Nanobody design against an HTH gntR-type domain-containing protein from Rhodobacterales

Target sequence: MVQRAKSLTTQVFEELLDDIVLGRRASGTMLSEKAVSQEFGTSKTPVREAFVQLQGLGLVDVLPQRGCLVFSPTVEQVRHLSEMRVILECAAMELAMERAGPATIKALRKHYDRMESRMEAGKHTEFGREDNAFHRVFFEHAGNPALIEAHGLFAPRLQALRTNLQSSDGYLLSKAQADHLAIIEGLENADMDAATTALKKHVSRMIDKYETEGVLLSSATG

Starting nanobody (VHH): QVQLQESGGGLVQAGGSLRLSCAASGSSSPPYLVDWDRQAPGKQRELVATILVNGRTNYADSVKGRFTISRDNAKNTVYLQMNSLKPEDTAVYYCNAYEKDMGGTITGYWGQGTQVTVSS

Structure prediction before any mutation:
């Protein structure tokens, strides 16, 4: 099998995806084909194609004659995405423990320890990468590639939401770690109800934060 | 079909205030994104302010601190409050809106414009 170089479209797509997910391009920012093509040293065609791919993931909206708007969800959209995350991740967690329990717990603890180290060192971007990897463990050990594919439709948007929150509040990192530990301990004690309850609590913190900010944003009186 | 109607323009002395309105008819939901643009005679069209359906706003540097974009979803109307007006704010002001349907398709609508004249 021959490995091929990535197309210009793929290179632009992957770089913009990382920028959005890691917070280097802020939510609500308007991107232009001209500015992005100049940045990458390409024509506008691979940029336009990359924008279409990002739109398919819900990470941007292409506005005719205006530009490309980076994902800027409403509180309701955050709630809906968070509900889907819980549904998929709880199902993945059950399968992972049924099919590969010891390996699942080992992987979770590895990422938990790395997150502790990154938090203590103030490396918030690296914390975010390990956090995403922690939650991916369930899907990686669930033994169902279709579940990985379904999760992939939502994961980039969920990662972008988390990054936006993390960049502004180190307190949320310590709360996230308490939730992660509760998940691990629930699974180690063969208590799926405790583990899923801890996951739901973990996700609800994200929703609560957006609801607070969304309430302020929706006020007409300011 | 969505139709946009701008109003609230007129003649005002420098330092004065005006509030522009952009009323949308033919849609049961708030627009996904609304812009106010302006075009002075002989000049390029300029983006003035933006409001997203989630309430986020952006402003051109030339109007920050003086102009405020807001919306009233019950009336399906977007406002541009213009304070501390200057002669260089004289322009035709246009309202442009974008709808996003259930399938993610985005359609744009453009208003006819309303004249704002600021006398020295």
């Amino acid at each position: 099998m021959v490995q091929r170089a990535k197309s210009l479209t793929t290179q632009v797509f992957e770089e913009l995806l990382d920028d959005i997910v890691l917070g280097r391009r802020a939510s609500g920012t308007m991107l232009s084909e001209k500015a992005v093509s100049q940045e990458f040293g390409t024509s506008k065609t691979p940029v336009r194609e990359a924008f279409v791919q990002l739109q398919g993931l819900g990470l941007v909206d292409v506005l005719p004659q205006r530009g490309c708007l980076v994902f800027s969800p409403t509180v309701e959209q955050v709630r809906h995405l968070s509900e889907m995350r819980v549904i998929l991740e709880c199902a993945a967690m059950e399968l992972a423990m049924e099919r590969a329990g010891p390996a699942t717990i080992k992987a979770l603890r590895k990422h938990y320890d790395r997150m502790e180290s990154r938090m203590e060192a103030g490396k918030h971007t690296e914390f975010g990468r390990e956090d995403n990897a922690f939650h991916r463990v369930f899907f990686e050990h669930a033994g169902n590639p279709a579940l990985i594919e379904a999760h992939g439709l939502f994961a980039p948007r969920l990662q972008a939401l988390r990054t936006n929150l993390q960049s502004s509040d180190g307190y949320l990192l310590s709360k996230a770690q308490a939730d992660h530990l509760a998940i691990i301990e629930g699974l180690e004690n063969a208590d799926m109800d405790a583990a899923t309850t801890a996951l739901k609590k973990h996700v609800s913190r994200m929703i609560d934060k957006y609801e607070t900010e969304g309430v302020l944003l929706s006020s007409a009186t300011g | 079909q969505v139709q946009l109607q701008e109003s609230g323009g007129g003649l005002v002395q420098a330092g004065g205030s005006l509030r522009l309105s952009c009323a949308a008819s033919g849609s049961s939901s708030p627009p996904y994104l609304v812009d106010w643009d302006r075009q002075a005679p002989g000049k390029q069209r300029e983006l003035v302010a933006t409001i997203l359906v989630n309430g986020r706003t952006n402003y051109a540097d030339s109007v920050k601190g003086r102009f405020t974009i807001s919306r009233d979803n019950a009336k399906n109307t977007v406002y541009l409050q213009m304070n501390s007006l200057k002669p260089e704010d004289t322009a035709v002001y246009y309202c442009n809106a974008y709808e996003k349907d259930m399938g993610g398709t985005i359609t744009g609508y453009w208003g006819q414009g309303t004249q704002v004249t600021v006398s020295s």

The site on the target centred on the stretch from Asp61 to Leu69, which offered an acid (Asp61), a base (Arg66) and nonpolar surface (Leu63, Pro64, Leu69). Loops at Ser27 and from Ser72 to Thr74 lay alongside. Residues are numbered sequentially along each chain, without an antibody numbering scheme. All structures and shifts in binding came from computation, and no experiment checked them.

In the starting nanobody, CDR1 placed Tyr32 against target Asp61, Leu63 and Leu69, while Asp35 formed a salt bridge with target Arg66. In CDR2, Thr50 hydrogen-bonded to Arg66, Leu52 rested on Leu69, and Asn54 and Arg56 reached the neighbouring loops. CDR3 brought Tyr98, Lys100 and Ile106 against the target between Asp61 and Arg66. Each round was compared with the baseline, meaning the best design up to that point.

Round 1 made the CDR1 swap Pro31Leu, which was predicted to improve binding. Neither proline nor leucine held a steady contact with the target, but nearby binder Leu33 began to pack against target Leu63. Proline restricts the backbone, so its removal may have let the loop settle closer to that nonpolar surface. Leu31 was carried forward.

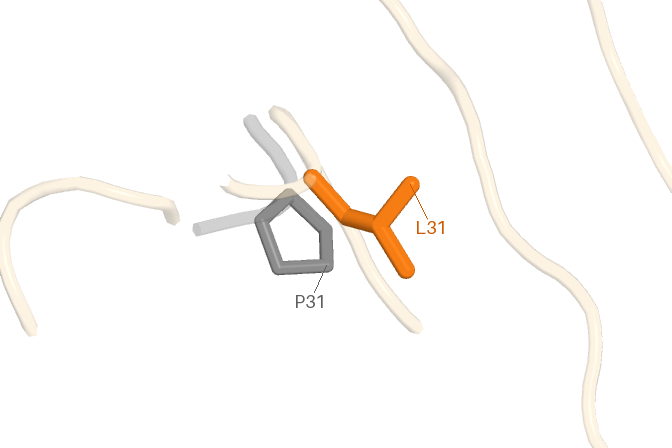
Pro31Leu, with no target residue near enough to draw; in the close-ups the old side chain is gray, the new one orange and target residues blue. The close-ups each come from a single predicted structure, whose polar contacts are dashed; the text counts only contacts that most of the models share.

In round 2, Leu52Ile in CDR2 came out ahead in the prediction. Both side chains lay against target Leu69. Binder Asn54 traded its hydrogen bond to the side chain of target Ser72 for packing on that residue, while keeping its backbone bonds. Isoleucine is as nonpolar as leucine but branches nearer the main chain, and that shape may have fitted this spot better. Ile52 joined the baseline.

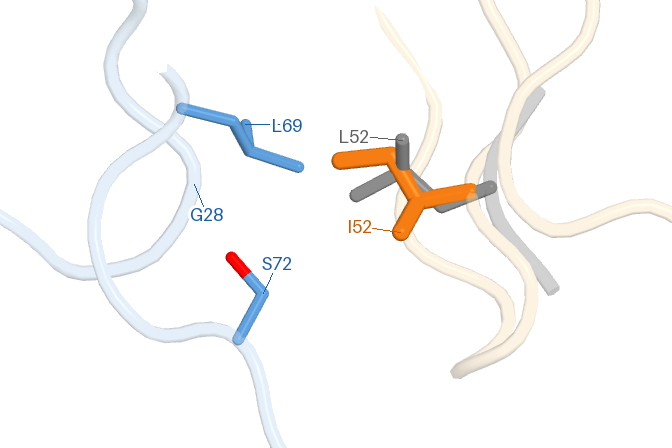
Leu52Ile with target Gly28, Leu69 and Ser72.

Round 3 tried Val53Ser, also in CDR2, and the variant was inferior by the score. Valine had only grazed target Thr74, and the smaller, polar serine did the same. Binder Arg56 picked up contact with target Ser218. These contacts did not explain the setback, and the baseline kept valine.

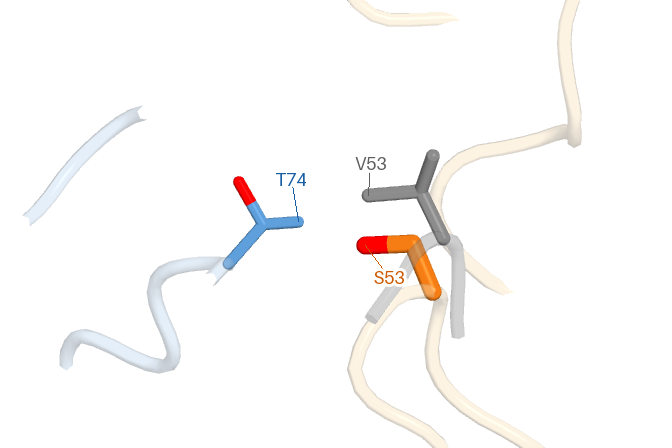
Val53Ser beside target Thr74.

Lys100Phe, the CDR3 swap of round 4, was predicted to impair binding severely. Binder Lys100 had lain against target Asp61 and formed a salt bridge with it. With phenylalanine, the complex could not be modelled reliably, so there were no new contacts to read. An uncharged ring cannot pair with a carboxylate, which made the missing salt bridge a likely cause. Lysine stayed.

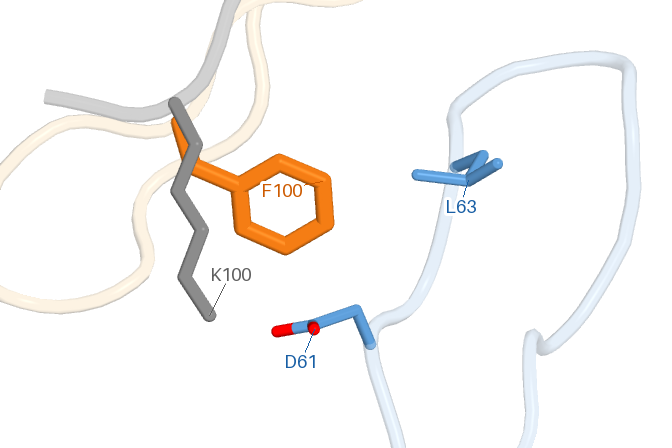
Lys100Phe near target Asp61 and Leu63, with the variant laid onto the earlier design's pose.

Round 5 introduced Asp35Glu in CDR1 and came out far behind in the prediction. Glutamate preserved both the packing and the salt bridge with target Arg66, but other contacts gave way. Binder Thr50 lost its hydrogen bond to Arg66, Leu33 left target Leu63, and Asn54 stopped packing on target Pro73. The extra methylene probably changed the spacing around the arginine, so matching the charge was not enough. Asp35 was retained.

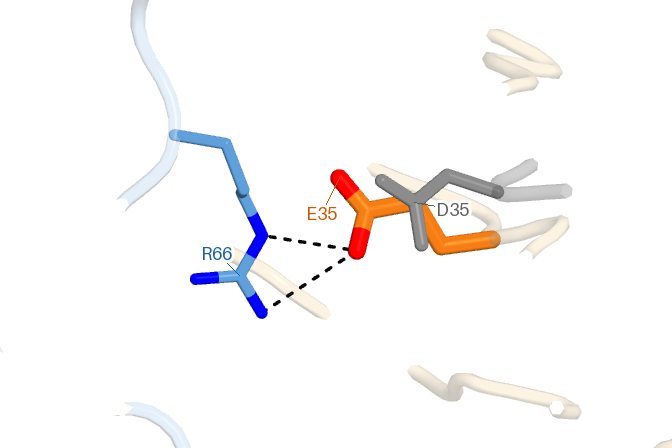
Asp35Glu with target Arg66.

Round 6 combined Leu33Val/Asn54His/Arg56Thr/Ile106Leu, spanning all three CDRs, and was inferior by the score. The shorter Val33 still reached target Leu63 but no longer Leu69. Binder Asn54 had hydrogen-bonded to the backbone of target Ser72 and Pro73, whereas histidine bonded to Ser27 and lay against Ser72, Val215 and Leu216.

Binder Arg56 had packed on target Ser27 and Gly28 and bonded to the Ser27 backbone, but threonine only brushed those residues and Leu216. Leu106 kept isoleucine's contacts with target Asp61 and Leu63, and binder Tyr32 lost touch with Leu63. The decline could not be assigned to any one swap, and none was adopted.

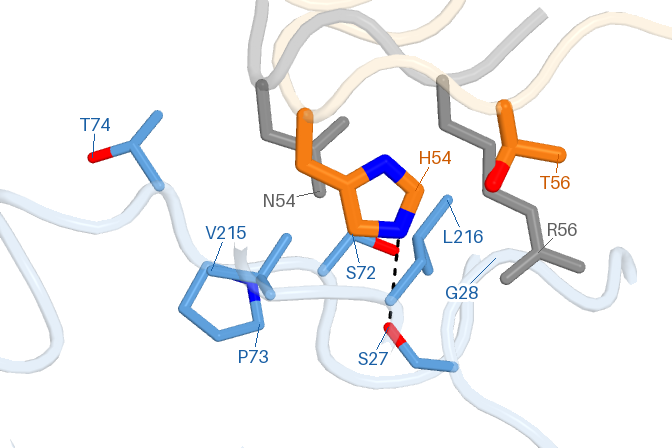
Asn54His/Arg56Thr with target Ser27, Gly28, Ser72, Pro73, Thr74, Val215 and Leu216.

Tyr32Asn in CDR1, tested in round 7, was predicted to impair binding. Asparagine kept a hydrogen bond to target Asp61 but gave up the ring's packing on Asp61, Leu63 and Leu69. Binder Asn54 also lost its backbone bonds to target Ser72 and Pro73, along with its packing on Pro73. This suggested that covering the surface mattered more at position 32 than hydrogen bonding did. The baseline was unchanged.

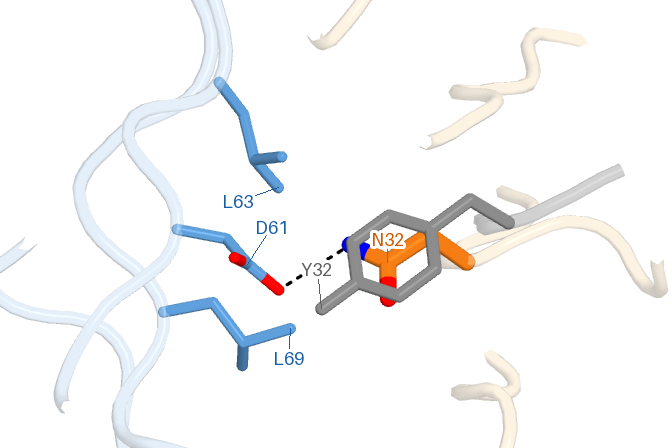
Tyr32Asn with target Asp61, Leu63 and Leu69.

In round 8, the CDR1 swap Leu33Phe proved far inferior by the score. Leucine had packed on target Leu63 and Leu69. Phenylalanine touched both and added Met30 and Arg66, while binder Asn54 regained its side-chain bond to target Ser72. The added contacts did not account for the drop, though a rigid ring may have crowded the space beside Arg66. Leucine was kept.

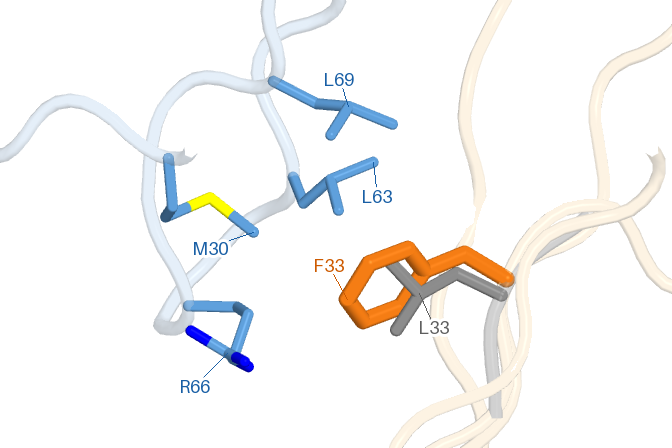
Leu33Phe among target Met30, Leu63, Arg66 and Leu69.

Round 9 made Tyr98Asn in CDR3, and predicted binding fell sharply. Binder Tyr98 had spread across target Leu63, Pro64 and Arg66 and hydrogen-bonded to the Pro64 backbone. The variant gave no trustworthy binding arrangement. Asparagine can form hydrogen bonds, but it probably lacked both the reach and the broad face needed to replace tyrosine. The swap was dropped.

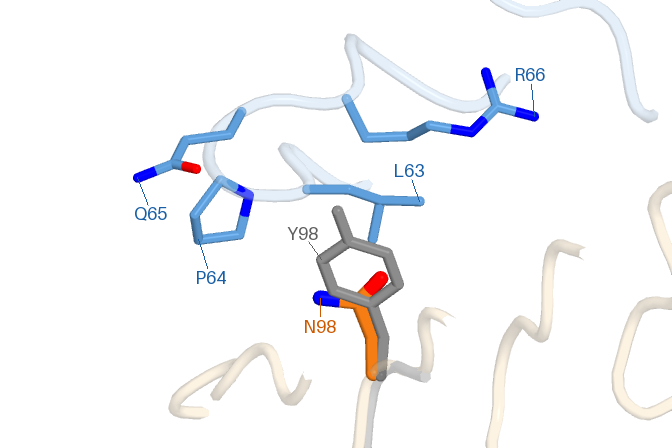
Tyr98Asn near target Leu63, Pro64, Gln65 and Arg66, with the variant superimposed on the earlier design's pose.

Round 10 returned to CDR1 with Leu33His, which came out well behind in the prediction, by a large margin. Leucine's packing on target Leu63 and Leu69 had no readable counterpart, because the variant's placement on the target was uncertain. Histidine put a polar ring where a nonpolar chain had been. Together with the phenylalanine result, this suggested that position 33 suited an aliphatic side chain better than a ring. Leu33 remained.

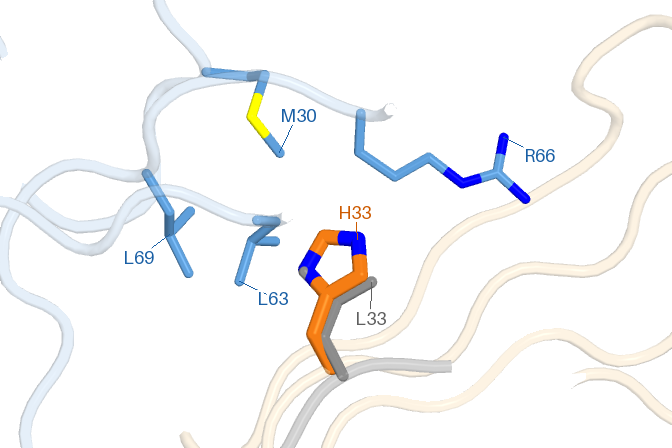
Leu33His with target Met30, Leu63, Arg66 and Leu69.

Ile106His in CDR3, the swap for round 11, was predicted to impair binding greatly. Binder Ile106 had rested on target Asp61 and Leu63, and the histidine variant could not be positioned with confidence. Although histidine could in principle bond to the aspartate, its flat, polar ring was probably a poor substitute for aliphatic packing on Leu63. The baseline kept isoleucine.

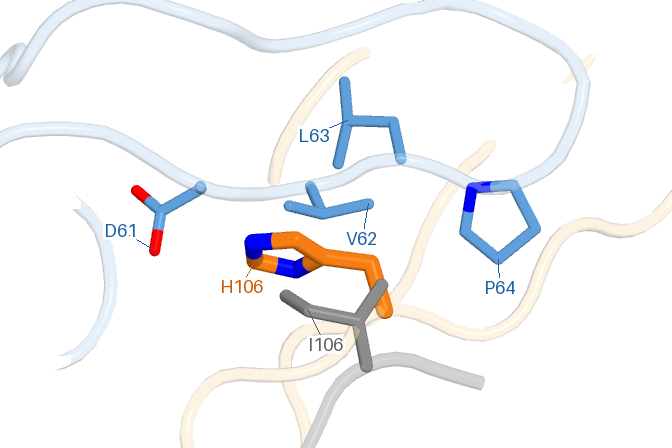
Ile106His with target Asp61, Val62, Leu63 and Pro64.

Round 12 applied Tyr32Leu/Val53Ser/Arg56Ile/Thr107Ser across the three CDRs and was superior by the score. Leu32 gave up tyrosine's hydrogen bond to target Asp61 and its contact with Leu63, but still packed on Asp61 and Leu69. Ile56 left arginine's partners, target Ser27 and Gly28, and settled on the nonpolar Leu216. Ser53 only skimmed target Thr74, as valine had, and CDR3 position 107 made no steady contact before or after. Binder Asn54 lost its packing and backbone bond at target Pro73.

Nonpolar packing at positions 32 and 56 was a plausible source of the gain, but neither swap was tested alone. Val53Ser had come out behind by itself, so it may have been a passenger or behaved differently in this company. All four swaps entered the baseline.

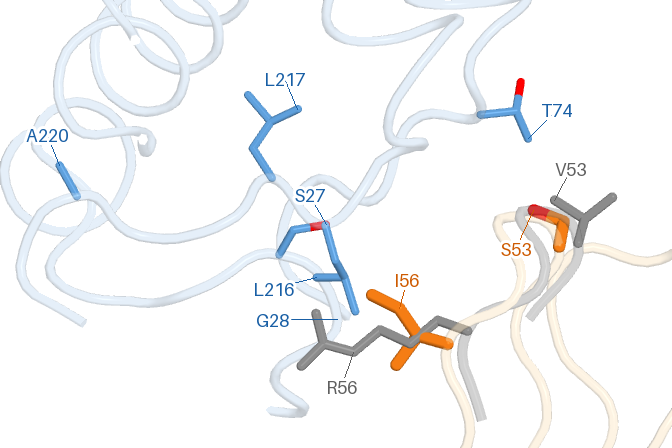
Arg56Ile/Val53Ser with target Ser27, Gly28, Thr74, Leu216, Leu217 and Ala220.

Round 13 tested Leu32Thr/Leu33Phe/Ser53Ala/Ile106Gln, which came out far behind in the prediction. The nanobody was modelled in a different pose. Binder positions 32, 33 and 106, formerly on the patch made by target Asp61, Leu63 and Leu69, now faced elsewhere. Thr32 grazed target Thr197, Phe33 lay on Thr197 and Lys201, and Gln106 made a backbone hydrogen bond with Ser204. Ala53 had no steady contact.

Changing several aliphatic residues together may have undone the fit to the original site. Leu33Phe had already fared badly alone, but its share here could not be separated. The set was discarded.

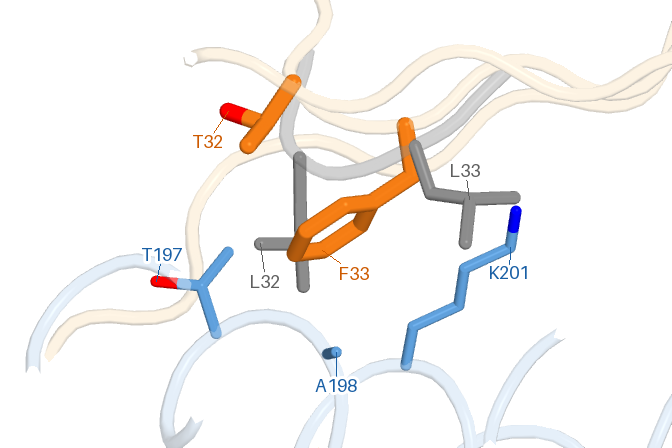
Leu33Phe/Leu32Thr near target Thr197, Ala198 and Lys201, with the old binder laid onto the new pose.

In round 14, the CDR2 swap Asn54Trp was far inferior by the score. Asparagine had hydrogen-bonded to the backbone of target Ser72 and packed on Ser72, Thr74 and Val215. Tryptophan lay on Pro73, Thr74 and Val215 without that bond, although binder Ser53 now bonded to the Ser72 backbone. The bulky indole probably fitted this loop less well than a compact amide. Asn54 stayed.

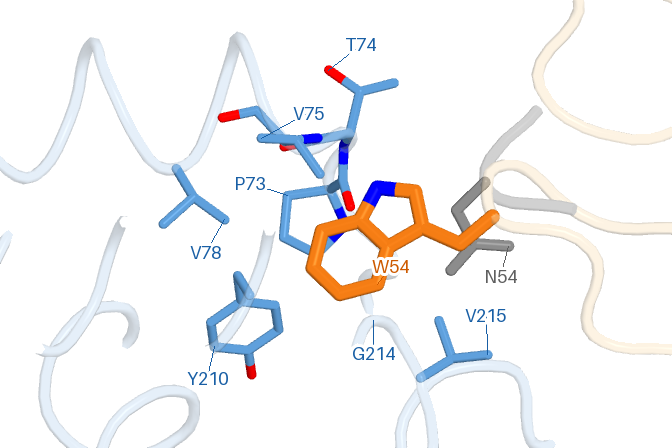
Asn54Trp with target Pro73, Thr74, Val75, Val78, Tyr210, Gly214 and Val215.

Round 15 made Ile106Val in CDR3 and left predicted binding about level. Isoleucine had touched target Asp61 and Leu63, while valine touched Leu63 and Pro64. Both are branched and nonpolar, and their shared contact with Leu63 may explain why the smaller residue was tolerated. The baseline kept Ile106.

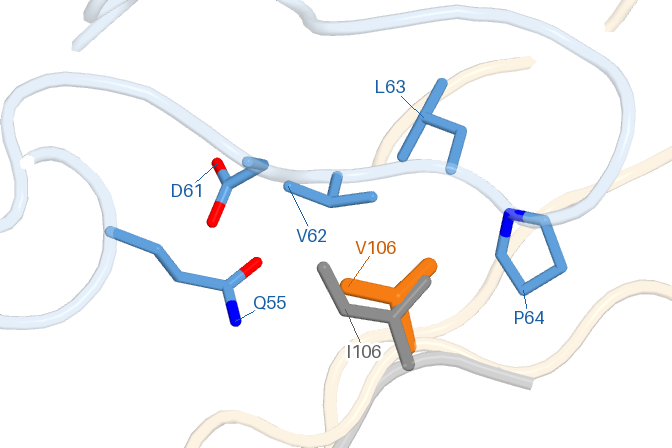
Ile106Val with target Gln55, Asp61, Val62, Leu63 and Pro64.

The best design overall was the round 12 baseline, which carried Pro31Leu/Tyr32Leu/Leu52Ile/Val53Ser/Arg56Ile/Thr107Ser. It was far superior to the starting nanobody by the score, and its interface was predicted with confidence.

Final nanobody: QVQLQESGGGLVQAGGSLRLSCAASGSSSPLLLVDWDRQAPGKQRELVATIISNGITNYADSVKGRFTISRDNAKNTVYLQMNSLKPEDTAVYYCNAYEKDMGGTISGYWGQGTQVTVSS

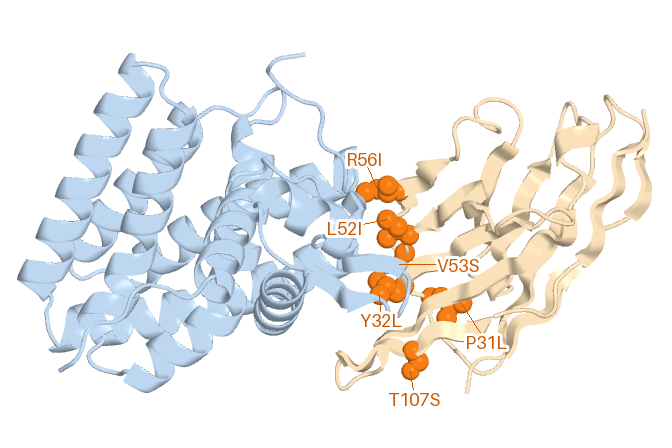
The whole final complex, with the target pale blue, the binder pale orange and side chains that differ from the start as orange spheres.

For this target, the predictions favored a charged partner on each side of a nonpolar patch. Binder Lys100 paired with target Asp61, and the short acid Asp35, supported by Thr50, held target Arg66. Tyr98 supplied a broad ring over target Leu63, Pro64 and Arg66, with a hydrogen bond to the Pro64 backbone. Aliphatic side chains suited the surface around target Leu63 and Leu69: leucine at binder positions 32 and 33, isoleucine at 52, and isoleucine or valine at 106. At the edge, the predictions favored compact, polar Asn54 against the target Ser72 backbone and leucine over proline at binder position 31. Ile56 on target Leu216, like Leu32, was supported only as part of a combination.

The predictions argued against removing the charge at binder position 100, lengthening the acid at 35, and putting a small polar residue at 32 or 98. They also disfavored phenylalanine or histidine at 33, histidine at 106 and tryptophan at 54, even where a larger side chain touched more of the target.